# Editing a nanobody against ethylmalonyl-CoA decarboxylase

The target is ethylmalonyl-CoA decarboxylase from Clupeocephala, possibly a single domain of it: GMKMCMFMQNVLTRLLRLPLLSVALVEGSALGGGAELTTACDFRLMVPGGMIRFVHKHMGLVPGWGGAARLVRIVGSQNALKMLGGALKVDPEMGLQIGLADGVLEGSLDGSGANALLEAEQWLGCYTTGPASVIRAIKKVVVSGRELPLEVALRTERDVFGTVWGGPANLQALASKAKHK

The starting nanobody, numbered sequentially like the target: QVQLVESGGGLVQAGDSLRLACAASGITFNKYRMGWFRQAPGKEREYIARISAIGNVPYYADSVKGRYTISRDNAKNTAYLQMNSLKPEDTANYYCAATKEYRRLRSVSDADYWGQGTQVTVSS

The two are predicted to dock like this:
Amino acid sequence: GMKMCMFMQNVLTRLLRLPLLSVALVEGSALGGGAELTTACDFRLMVPGGMIRFVHKHMGLVPGWGGAARLVRIVGSQNALKMLGGALKVDPEMGLQIGLADGVLEGSLDGSGANALLEAEQWLGCYTTGPASVIRAIKKVVVSGRELPLEVALRTERDVFGTVWGGPANLQALASKAKHK
Amino acid sequence: QVQLVESGGGLVQAGDSLRLACAASGITFNKYRMGWFRQAPGKEREYIARISAIGNVPYYADSVKGRYTISRDNAKNTAYLQMNSLKPEDTANYYCAATKEYRRLRSVSDADYWGQGTQVTVSS
């Protein structure tokens, strides 16, 4: 029990810290451990008919994969208690309202899922457009701000800034659109 | 009160382009999915395009795919429909529609709000 939780916590924490953007696409029911997995991505996108529900209480359990800790950071302690303590079913409307869902896609008419993946890629477009090195740098400073004490997070931010300042992407941006005003 | 006001319709020749606009008031615009429908004389109102609340996921009916582009400017509370390579069969009254961002907008019954329409007439 405890060794599995330590393993799963380590894996999911590493996923959340990866220098790339991740999305949980919730097309149906994400229950128990499935609900915990959705919190290990940077974003959650739902479709109509999807739902997230922490059913651990019904099994006499609490989340063991870090889902409670991540949930509090995403929706706050009051909403996390409603979800964990009341086994609240979170549909797309509620997900948007409490900040658990970052968007709602339409998905396939027949529920096949193929359309939803393309929609998710389009949804991510505004976050993934641009130089990959800058996108990875952005995620790193966000992760450090989320997880590290302020002094260490600020030092990390300065170090990351230094890796992109004066680089090819920065110089190209200064040479192009800035000339017009 | 919620208002959707279409503009940009008119009489054009086949092959021409038009840009329709839909100005919204009375709603939190970035919480609404926007769409365009049209109704030709004697026909039912039909879906033609829709776009996500933040503007990053467009959808099109097969009849207009490749020729029409839907977009929105959330700072101006306005949705747009760029119509290129217009054909006489595109002649219709064009309606703007809105529904909540967590719902689909593919049929007339899906819409919470409608505009009054703007006429587009394409002559041969």
């Amino acid at each position: 029990g405890m060794k599995m939780c330590m393993f799963m916590q380590n894996v999911l924490t590493r996923l959340l810290r990866l220098p790339l953007l991740s999305v949980a696409l919730v097309e149906g029911s994400a229950l128990g451990g499935g609900a915990e997995l959705t919190t290990a991505c940077d974003f959650r996108l739902m479709v109509p008919g999807g739902m997230i529900r922490f059913v651990h209480k019904h099994m006499g359990l609490v989340p063991g994969w870090g889902g409670a800790a991540r949930l509090v950071r995403i929706v706050g302690s009051q909403n996390a208690l409603k979800m964990l303590g009341g086994a609240l079913k979170v549909d797309p409307e509620m997900g948007l309202q409490i900040g658990l869902a970052d968007g709602v896609l339409e998905g396939s008419l027949d529920g096949s899922g193929a359309n939803a993946l393309l929609e998710a890629e389009q949804w991510l477009g505004c976050y993934t457009t641009g130089p990959a090195s800058v996108i990875r740098a952005i995620k790193k400073v966000v992760v450090s701000g989320r997880e590290l004490p302020l002094e260490v997070a600020l030092r990390t931010e300065r170090d990351v800034f230094g890796t992109v300042w004066g680089g090819p992407a920065n110089l190209q941006a200064l040479a192009s659109k800035a000339k017009h005003k | 009160q919620v208002q959707l006001v279409e503009s940009g319709g008119g009489l054009v020749q086949a092959g021409d382009s038009l840009r329709l606009a839909c100005a919204a008031s009375g709603i939190t615009f970035n919480k609404y999915r926007m769409g365009w429908f049209r109704q030709a004389p004697g026909k039912e109102r039909e879906y033609i395009a829709r776009i996500s609340a933040i503007g990053n996921v467009p959808y099109y009916a097969d009849s207009v795919k490749g020729r029409y582009t839907i977009s929105r400017d959330n700072a101006k509370n306005t949705a747009y429909l760029q119509m290129n390579s217009l054909k006489p069969e595109d002649t219709a009254n064009y309606y703007c529609a809105a529904t909540k961002e967590y719902r689909r907008l593919r049929s007339v019954s899906d819409a919470d709000y409608w505009g009054q329409g703007t006429q587009v007439t394409v002559s041969s």

All structures and binding effects here are computed predictions, not measurements.

## Round 1

With asparagine 56 changed to glycine in CDR2, the binder ends up with worse predicted binding. Asn56 rests against the target's Trp123 and hydrogen-bonds to its backbone, while glycine, having no side chain, makes no lasting contact. A backbone bond from binder Leu105 to target Glu106 also goes. Losing the hold on Trp123 is the likely cost, and Asn56 stays.

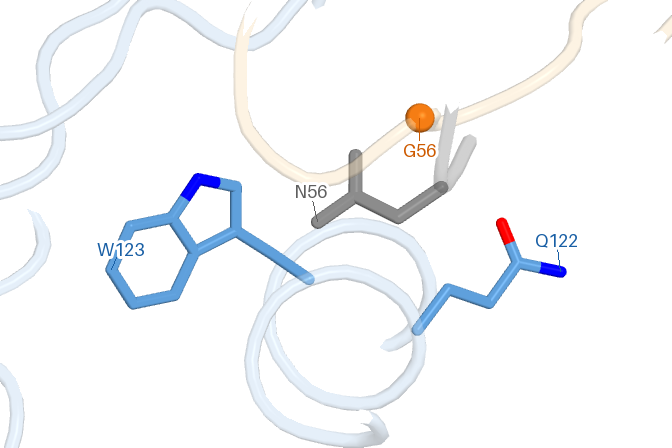
Asparagine 56 to glycine near target Gln122 and Trp123, with the old side chain gray, the new residue orange and the target blue. Here and below, any dashes link polar atoms that lie close in one sampled model; the text goes by what most predictions agree on, which may be fewer bonds.

## Round 2

Per the model, tyrosine 59 to leucine in CDR2 probably enhances recognition of the target. Tyr59 lies against the target's Glu106 and Glu119 and hydrogen-bonds to the latter. The smaller, nonpolar leucine keeps only the packing on Glu119, so the contacts alone don't explain the gain. Leu59 joins the best design so far.

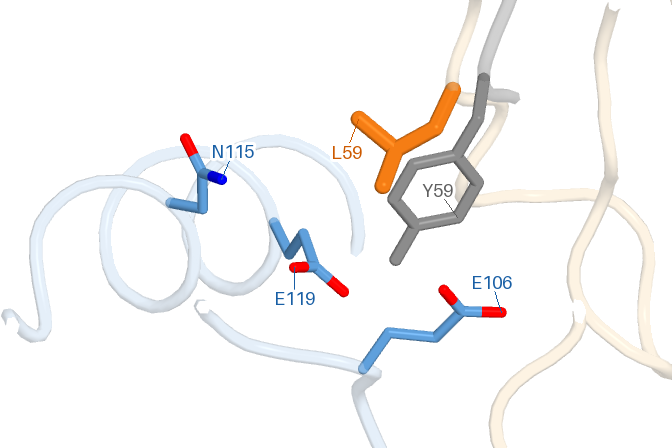
Tyrosine 59 to leucine, with target Glu106, Asn115 and Glu119.

## Round 3

Tyrosine 102 to tryptophan and arginine 103 to tyrosine, both in CDR3, bring a large predicted loss. The model can no longer place the binder reliably. Tyr102 had packed against the target's Pro92, Glu93 and Val104 and hydrogen-bonded to Glu93, whereas Arg103 only grazed target Pro48 and Glu106. Trading tyrosine's hydroxyl for a bulkier ring may be the problem, but neither edit is tested alone. Both are dropped.

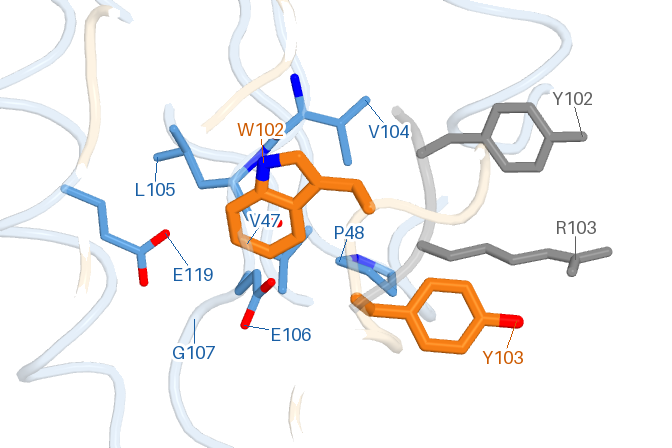
Tyrosine 102 to tryptophan and arginine 103 to tyrosine, laid onto the earlier pose near target Pro48, Val104 and Glu106.

## Round 4

For arginine 50 to tyrosine in CDR2 with leucine 105 to lysine in CDR3, predicted binding is far worse than in the best design so far. No dependable complex emerges. Arg50 had formed salt bridges with the target's Glu106 and Glu119, which neutral tyrosine cannot do. Binder Leu105 had bonded to Glu106 through its backbone, so the lost charge looks the likelier cause. Neither edit is kept.

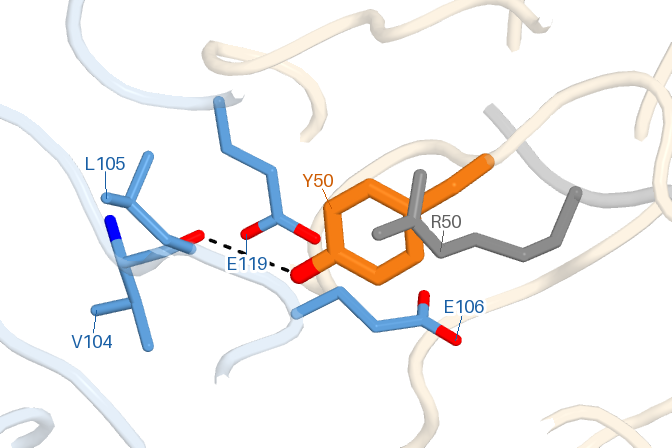
Arginine 50 to tyrosine, with target Val104, Glu106 and Glu119.

## Round 5

The short version for glycine 55 to asparagine in CDR2: better predicted binding. Gly55 has no stable contact. Asparagine's amide offers both a hydrogen-bond donor and an acceptor, and the new residue bonds to the target's Tyr127 and the backbone of Trp123, packing against both and against Cys126.

Binder Ile54 also settles onto Trp123, while Asn56 lets go of it and Val57 leaves target Glu119. Position 55 seems the better place from which to grip this helix, and Asn55 is carried forward.

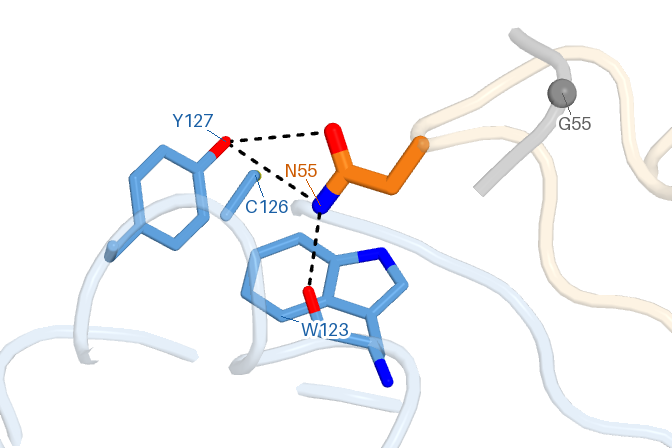
Glycine 55 to asparagine, with the old binder laid onto the new pose beside target Trp123, Cys126 and Tyr127.

## Round 6

As long as glutamate 101 to tyrosine is included in CDR3, the binder is expected to fall far short of the best design so far. Glu101 had only packed against the target's Leu96, yet with tyrosine the binding position becomes uncertain. That modest contact doesn't explain such a loss, though the ring may not fit or the charge may help shape the loop. Glu101 stays.

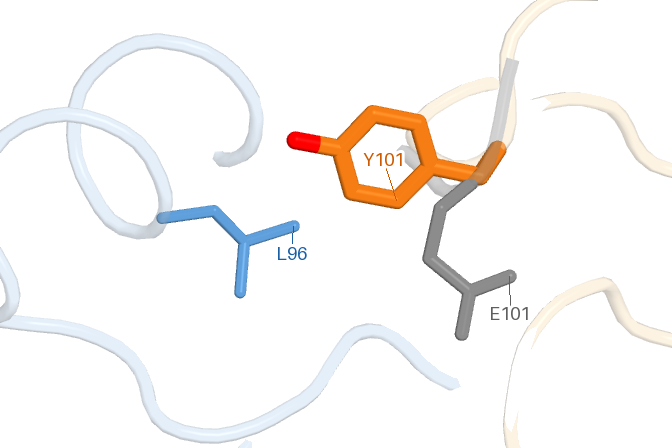
Glutamate 101 to tyrosine beside target Leu96.

## Round 7

With arginine 104 to aspartate and leucine 105 to phenylalanine in CDR3, predicted binding ends up much worse. The model finds no convincing fit. Arg104 had lain along the target's Pro48, Glu106 and Leu109, bonding to the Glu106 backbone, and binder Leu105 had also bonded to Glu106. Aspartate puts a short, negative side chain near that glutamate and may be repelled, though phenylalanine could contribute too. Both edits are discarded.

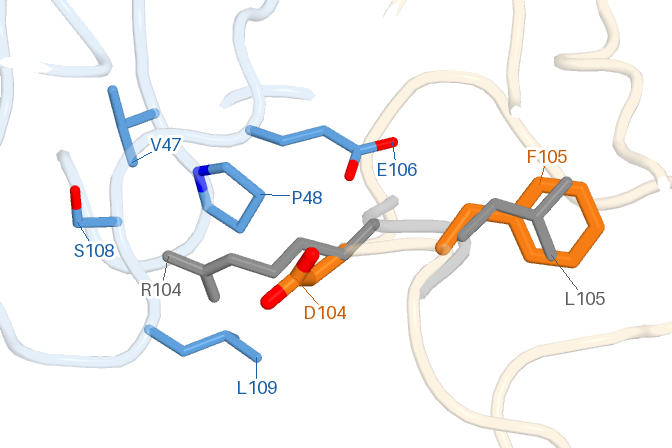
Arginine 104 to aspartate and leucine 105 to phenylalanine, laid onto the earlier pose near target Pro48, Glu106 and Leu109.

## Round 8

The model suggests that arginine 104 to lysine probably impairs recognition. Lysine keeps the positive charge and still leans on the target's Glu106, but loses the bond to its backbone and the packing on Pro48 and Leu109. Charge alone appears insufficient here, and arginine's broad, flat tip may matter. Arg104 stays.

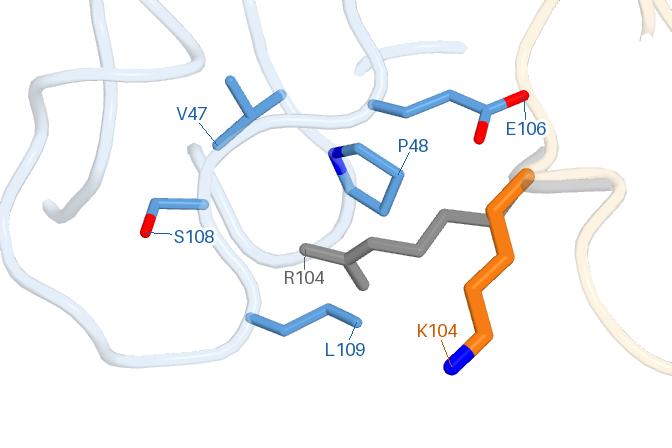
Arginine 104 to lysine, with target Pro48, Glu106 and Leu109.

## Round 9

With serine 52 to threonine and proline 58 to threonine, both in CDR2, the binder is predicted to bind better than the best design so far. Ser52 had no regular partner, and Thr52 just brushes the target's Val104. Pro58 only skimmed target Gln122, but Thr58 hydrogen-bonds to it through both backbone and side chain. Unlike proline, threonine has a backbone NH and a hydroxyl to offer.

Binder Val57 regains target Glu119, while Asn55 loses Cys126 and Arg104 loses Leu109 and its bond to the Glu106 backbone. The Gln122 bonds are a plausible source of the gain, though the edits aren't separated. Both are carried forward.

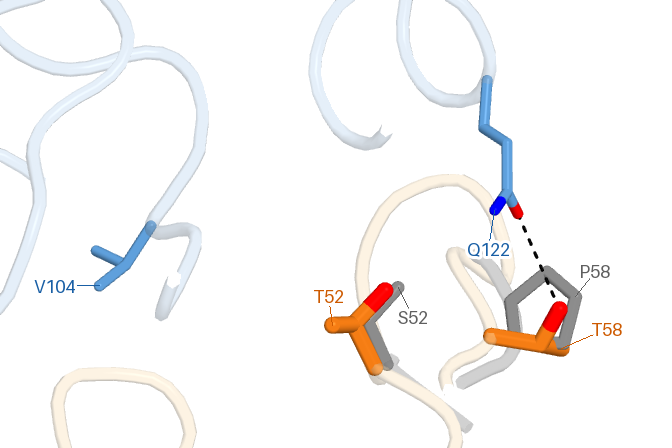
Proline 58 to threonine and serine 52 to threonine, with target Gln122 and Val104.

## Round 10

In short, valine 57 to proline in CDR2 with tyrosine 102 to isoleucine in CDR3 means much worse predicted binding. Proline keeps valine's packing on the target's Glu119, Gln122 and Trp123. Isoleucine still touches target Glu93 but cannot hydrogen-bond to it, and loses Pro92.

Binder Glu101 also leaves target Leu96. Arg104 recovers the contacts it lost in round 9 and Leu59 picks up Glu119, evidently without compensating. The missing tyrosine is a reasonable suspect, although proline could strain its loop. Neither edit is kept.

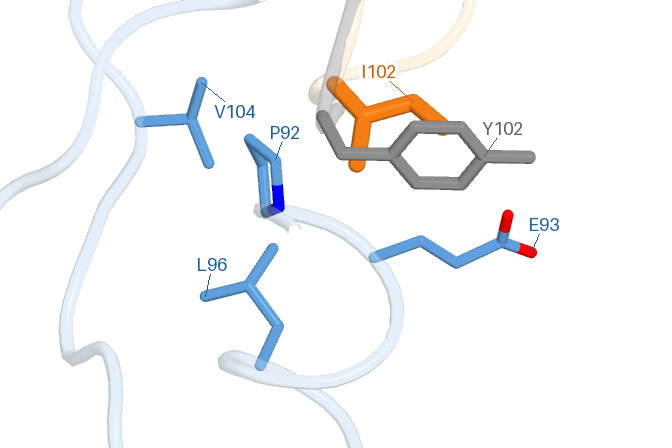
Tyrosine 102 to isoleucine, with target Pro92, Glu93, Leu96 and Val104.

## Round 11

With threonine 58 to histidine in place, the binder is expected to track the best design so far closely. Histidine keeps the backbone bond to the target's Gln122 and replaces the side-chain bond with packing, while binder Leu59 gains contact with target Glu119. This suggests that the backbone bond matters more than the particular side chain. Thr58 stays.

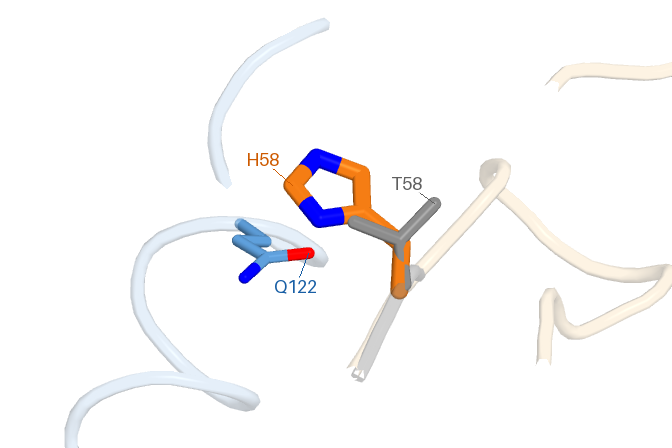
Threonine 58 to histidine beside target Gln122.

## Round 12

As for asparagine 55 to glycine with leucine 59 to tyrosine, predicted binding ends up far worse. These edits undo rounds 5 and 2. Glycine gives up the bonds to the target's Trp123 and Tyr127, although binder Asn56 returns to Trp123.

Leu59 had been packing on target Glu106 and Leu109. Tyrosine instead hydrogen-bonds to Glu119 and the Glu106 backbone, while binder Arg50 loses its salt bridge to Glu119. Perhaps tyrosine competes for that glutamate, which would also account for round 2. Asn55 and Leu59 remain.

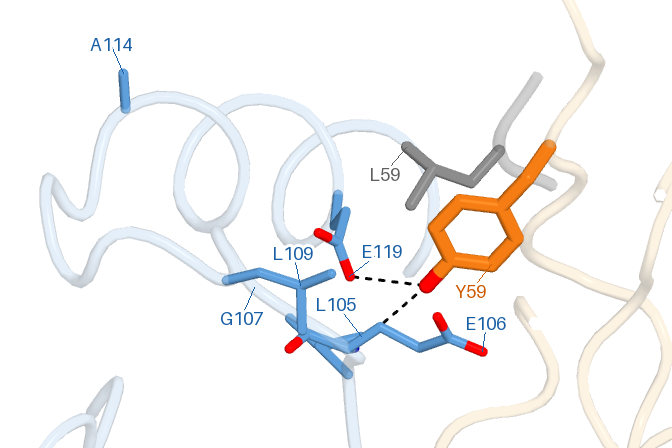
Leucine 59 to tyrosine, with target Glu106, Leu109 and Glu119.

## Round 13

According to the model, arginine 33 to proline in CDR1 with arginine 50 to glutamine in CDR2 probably impairs recognition severely. No trustworthy arrangement is found. Both arginines had formed salt bridges with the target's Glu106, with Arg33 also bonding to the Val104 backbone and Arg50 pairing with Glu119. Two neutral replacements probably leave this acidic patch without its main partners, and proline may distort the backbone too. Both arginines stay.

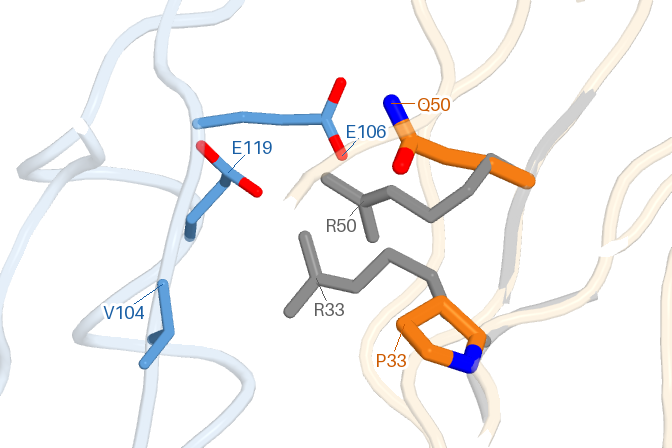
Arginine 50 to glutamine and arginine 33 to proline, laid onto the earlier pose near target Val104, Glu106 and Glu119.

## Round 14

With arginine 103 to isoleucine and arginine 104 to tyrosine, the binder is predicted to bind worse than the best design so far. Tyrosine preserves Arg104's packing on the target's Pro48 and Glu106. Isoleucine keeps Arg103's faint touch on Pro48 but not on Glu106. With contacts so similar, removing two positive charges near a glutamate may explain the decline. The pair is dropped.

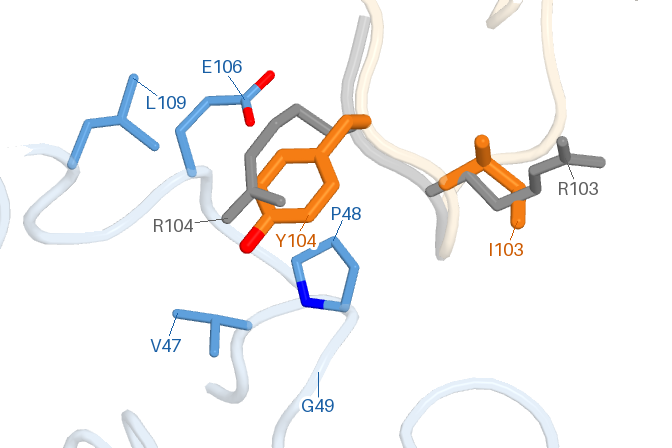
Arginine 104 to tyrosine and arginine 103 to isoleucine, with target Pro48, Glu106 and Leu109.

## Round 15

The short version for tyrosine 102 to arginine with arginine 104 to asparagine: much worse predicted binding. The model cannot settle on a complex. Arginine could in principle pair with the target's Glu93, but lacks the ring that lay against Pro92. Asparagine is neutral and may be too short to span target Pro48 and Glu106 as Arg104 did. Either edit could be responsible, and neither is kept.

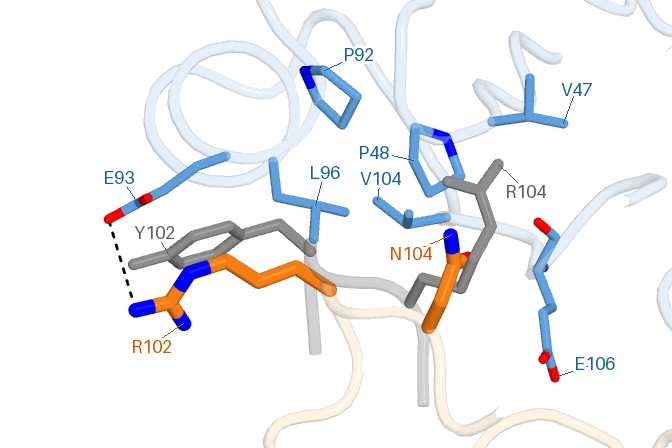
Tyrosine 102 to arginine and arginine 104 to asparagine, with target Pro48, Pro92, Glu93 and Glu106.

## Round 16

With isoleucine 54 to leucine and asparagine 55 to histidine in CDR2, the binder is expected to underperform the best design so far. Histidine keeps the bonds to the target's Trp123 and Tyr127, adds another to Trp123, and extends the packing to Cys126 and Tyr127. Leucine, however, trades isoleucine's packing on Trp123 for glancing contact with it and with target Leu96, Asp102 and Gly103. Binder Glu101 also loses Leu96. The looser packing may outweigh histidine's additions, and both edits are dropped.

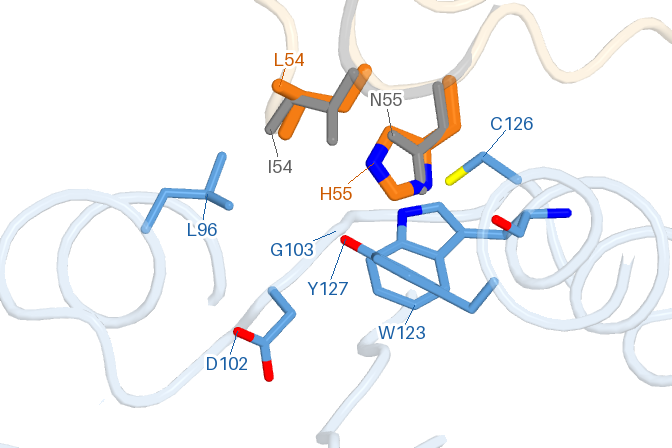
Asparagine 55 to histidine and isoleucine 54 to leucine, with target Leu96, Trp123, Cys126 and Tyr127.

## What this target wants

The best design overall comes from round 9 and carries Thr52, Asn55, Thr58 and Leu59. It is predicted to bind far better than the start, with moderate confidence in the modelled interface.

Its sequence: QVQLVESGGGLVQAGDSLRLACAASGITFNKYRMGWFRQAPGKEREYIARITAINNVTLYADSVKGRYTISRDNAKNTAYLQMNSLKPEDTANYYCAATKEYRRLRSVSDADYWGQGTQVTVSS

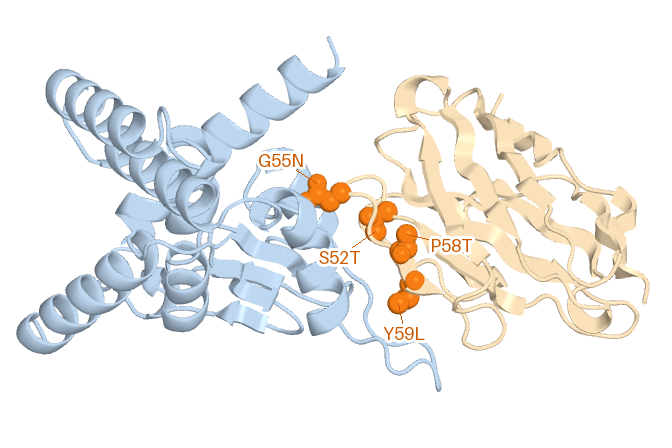
The final complex, with the target pale blue, the binder pale orange and side chains that differ from the start as orange spheres.

The predictions favor positive charge around the target's Glu106 and Glu119. Binder Arg33 and Arg50 supply the salt bridges, and Arg104 lies across target Pro48 and Glu106, where even lysine does worse. Binder Leu105 adds a backbone bond to Glu106, and Arg106 reaches target Glu106, Ser108 and Leu109. Nearby, at binder position 59, leucine is preferred to tyrosine.

Along the target helix bearing Gln122, Trp123 and Tyr127, they favor nonpolar packing from binder Ile54 and Val57, hydrogen bonds from Asn55, and a backbone free to bond at position 58, where threonine and histidine do about equally well. At the target's Pro92, Glu93 and Leu96, they favor keeping binder Tyr102, with its ring and hydroxyl, and Glu101.

The changes to avoid are tyrosine at binder position 101, glycine at 55 and, while Asn56 holds the target's Trp123, glycine at 56. Every variant replacing binder Arg33, Arg50 or Tyr102 is also predicted to fare far worse, though each carries a second edit that may share the blame.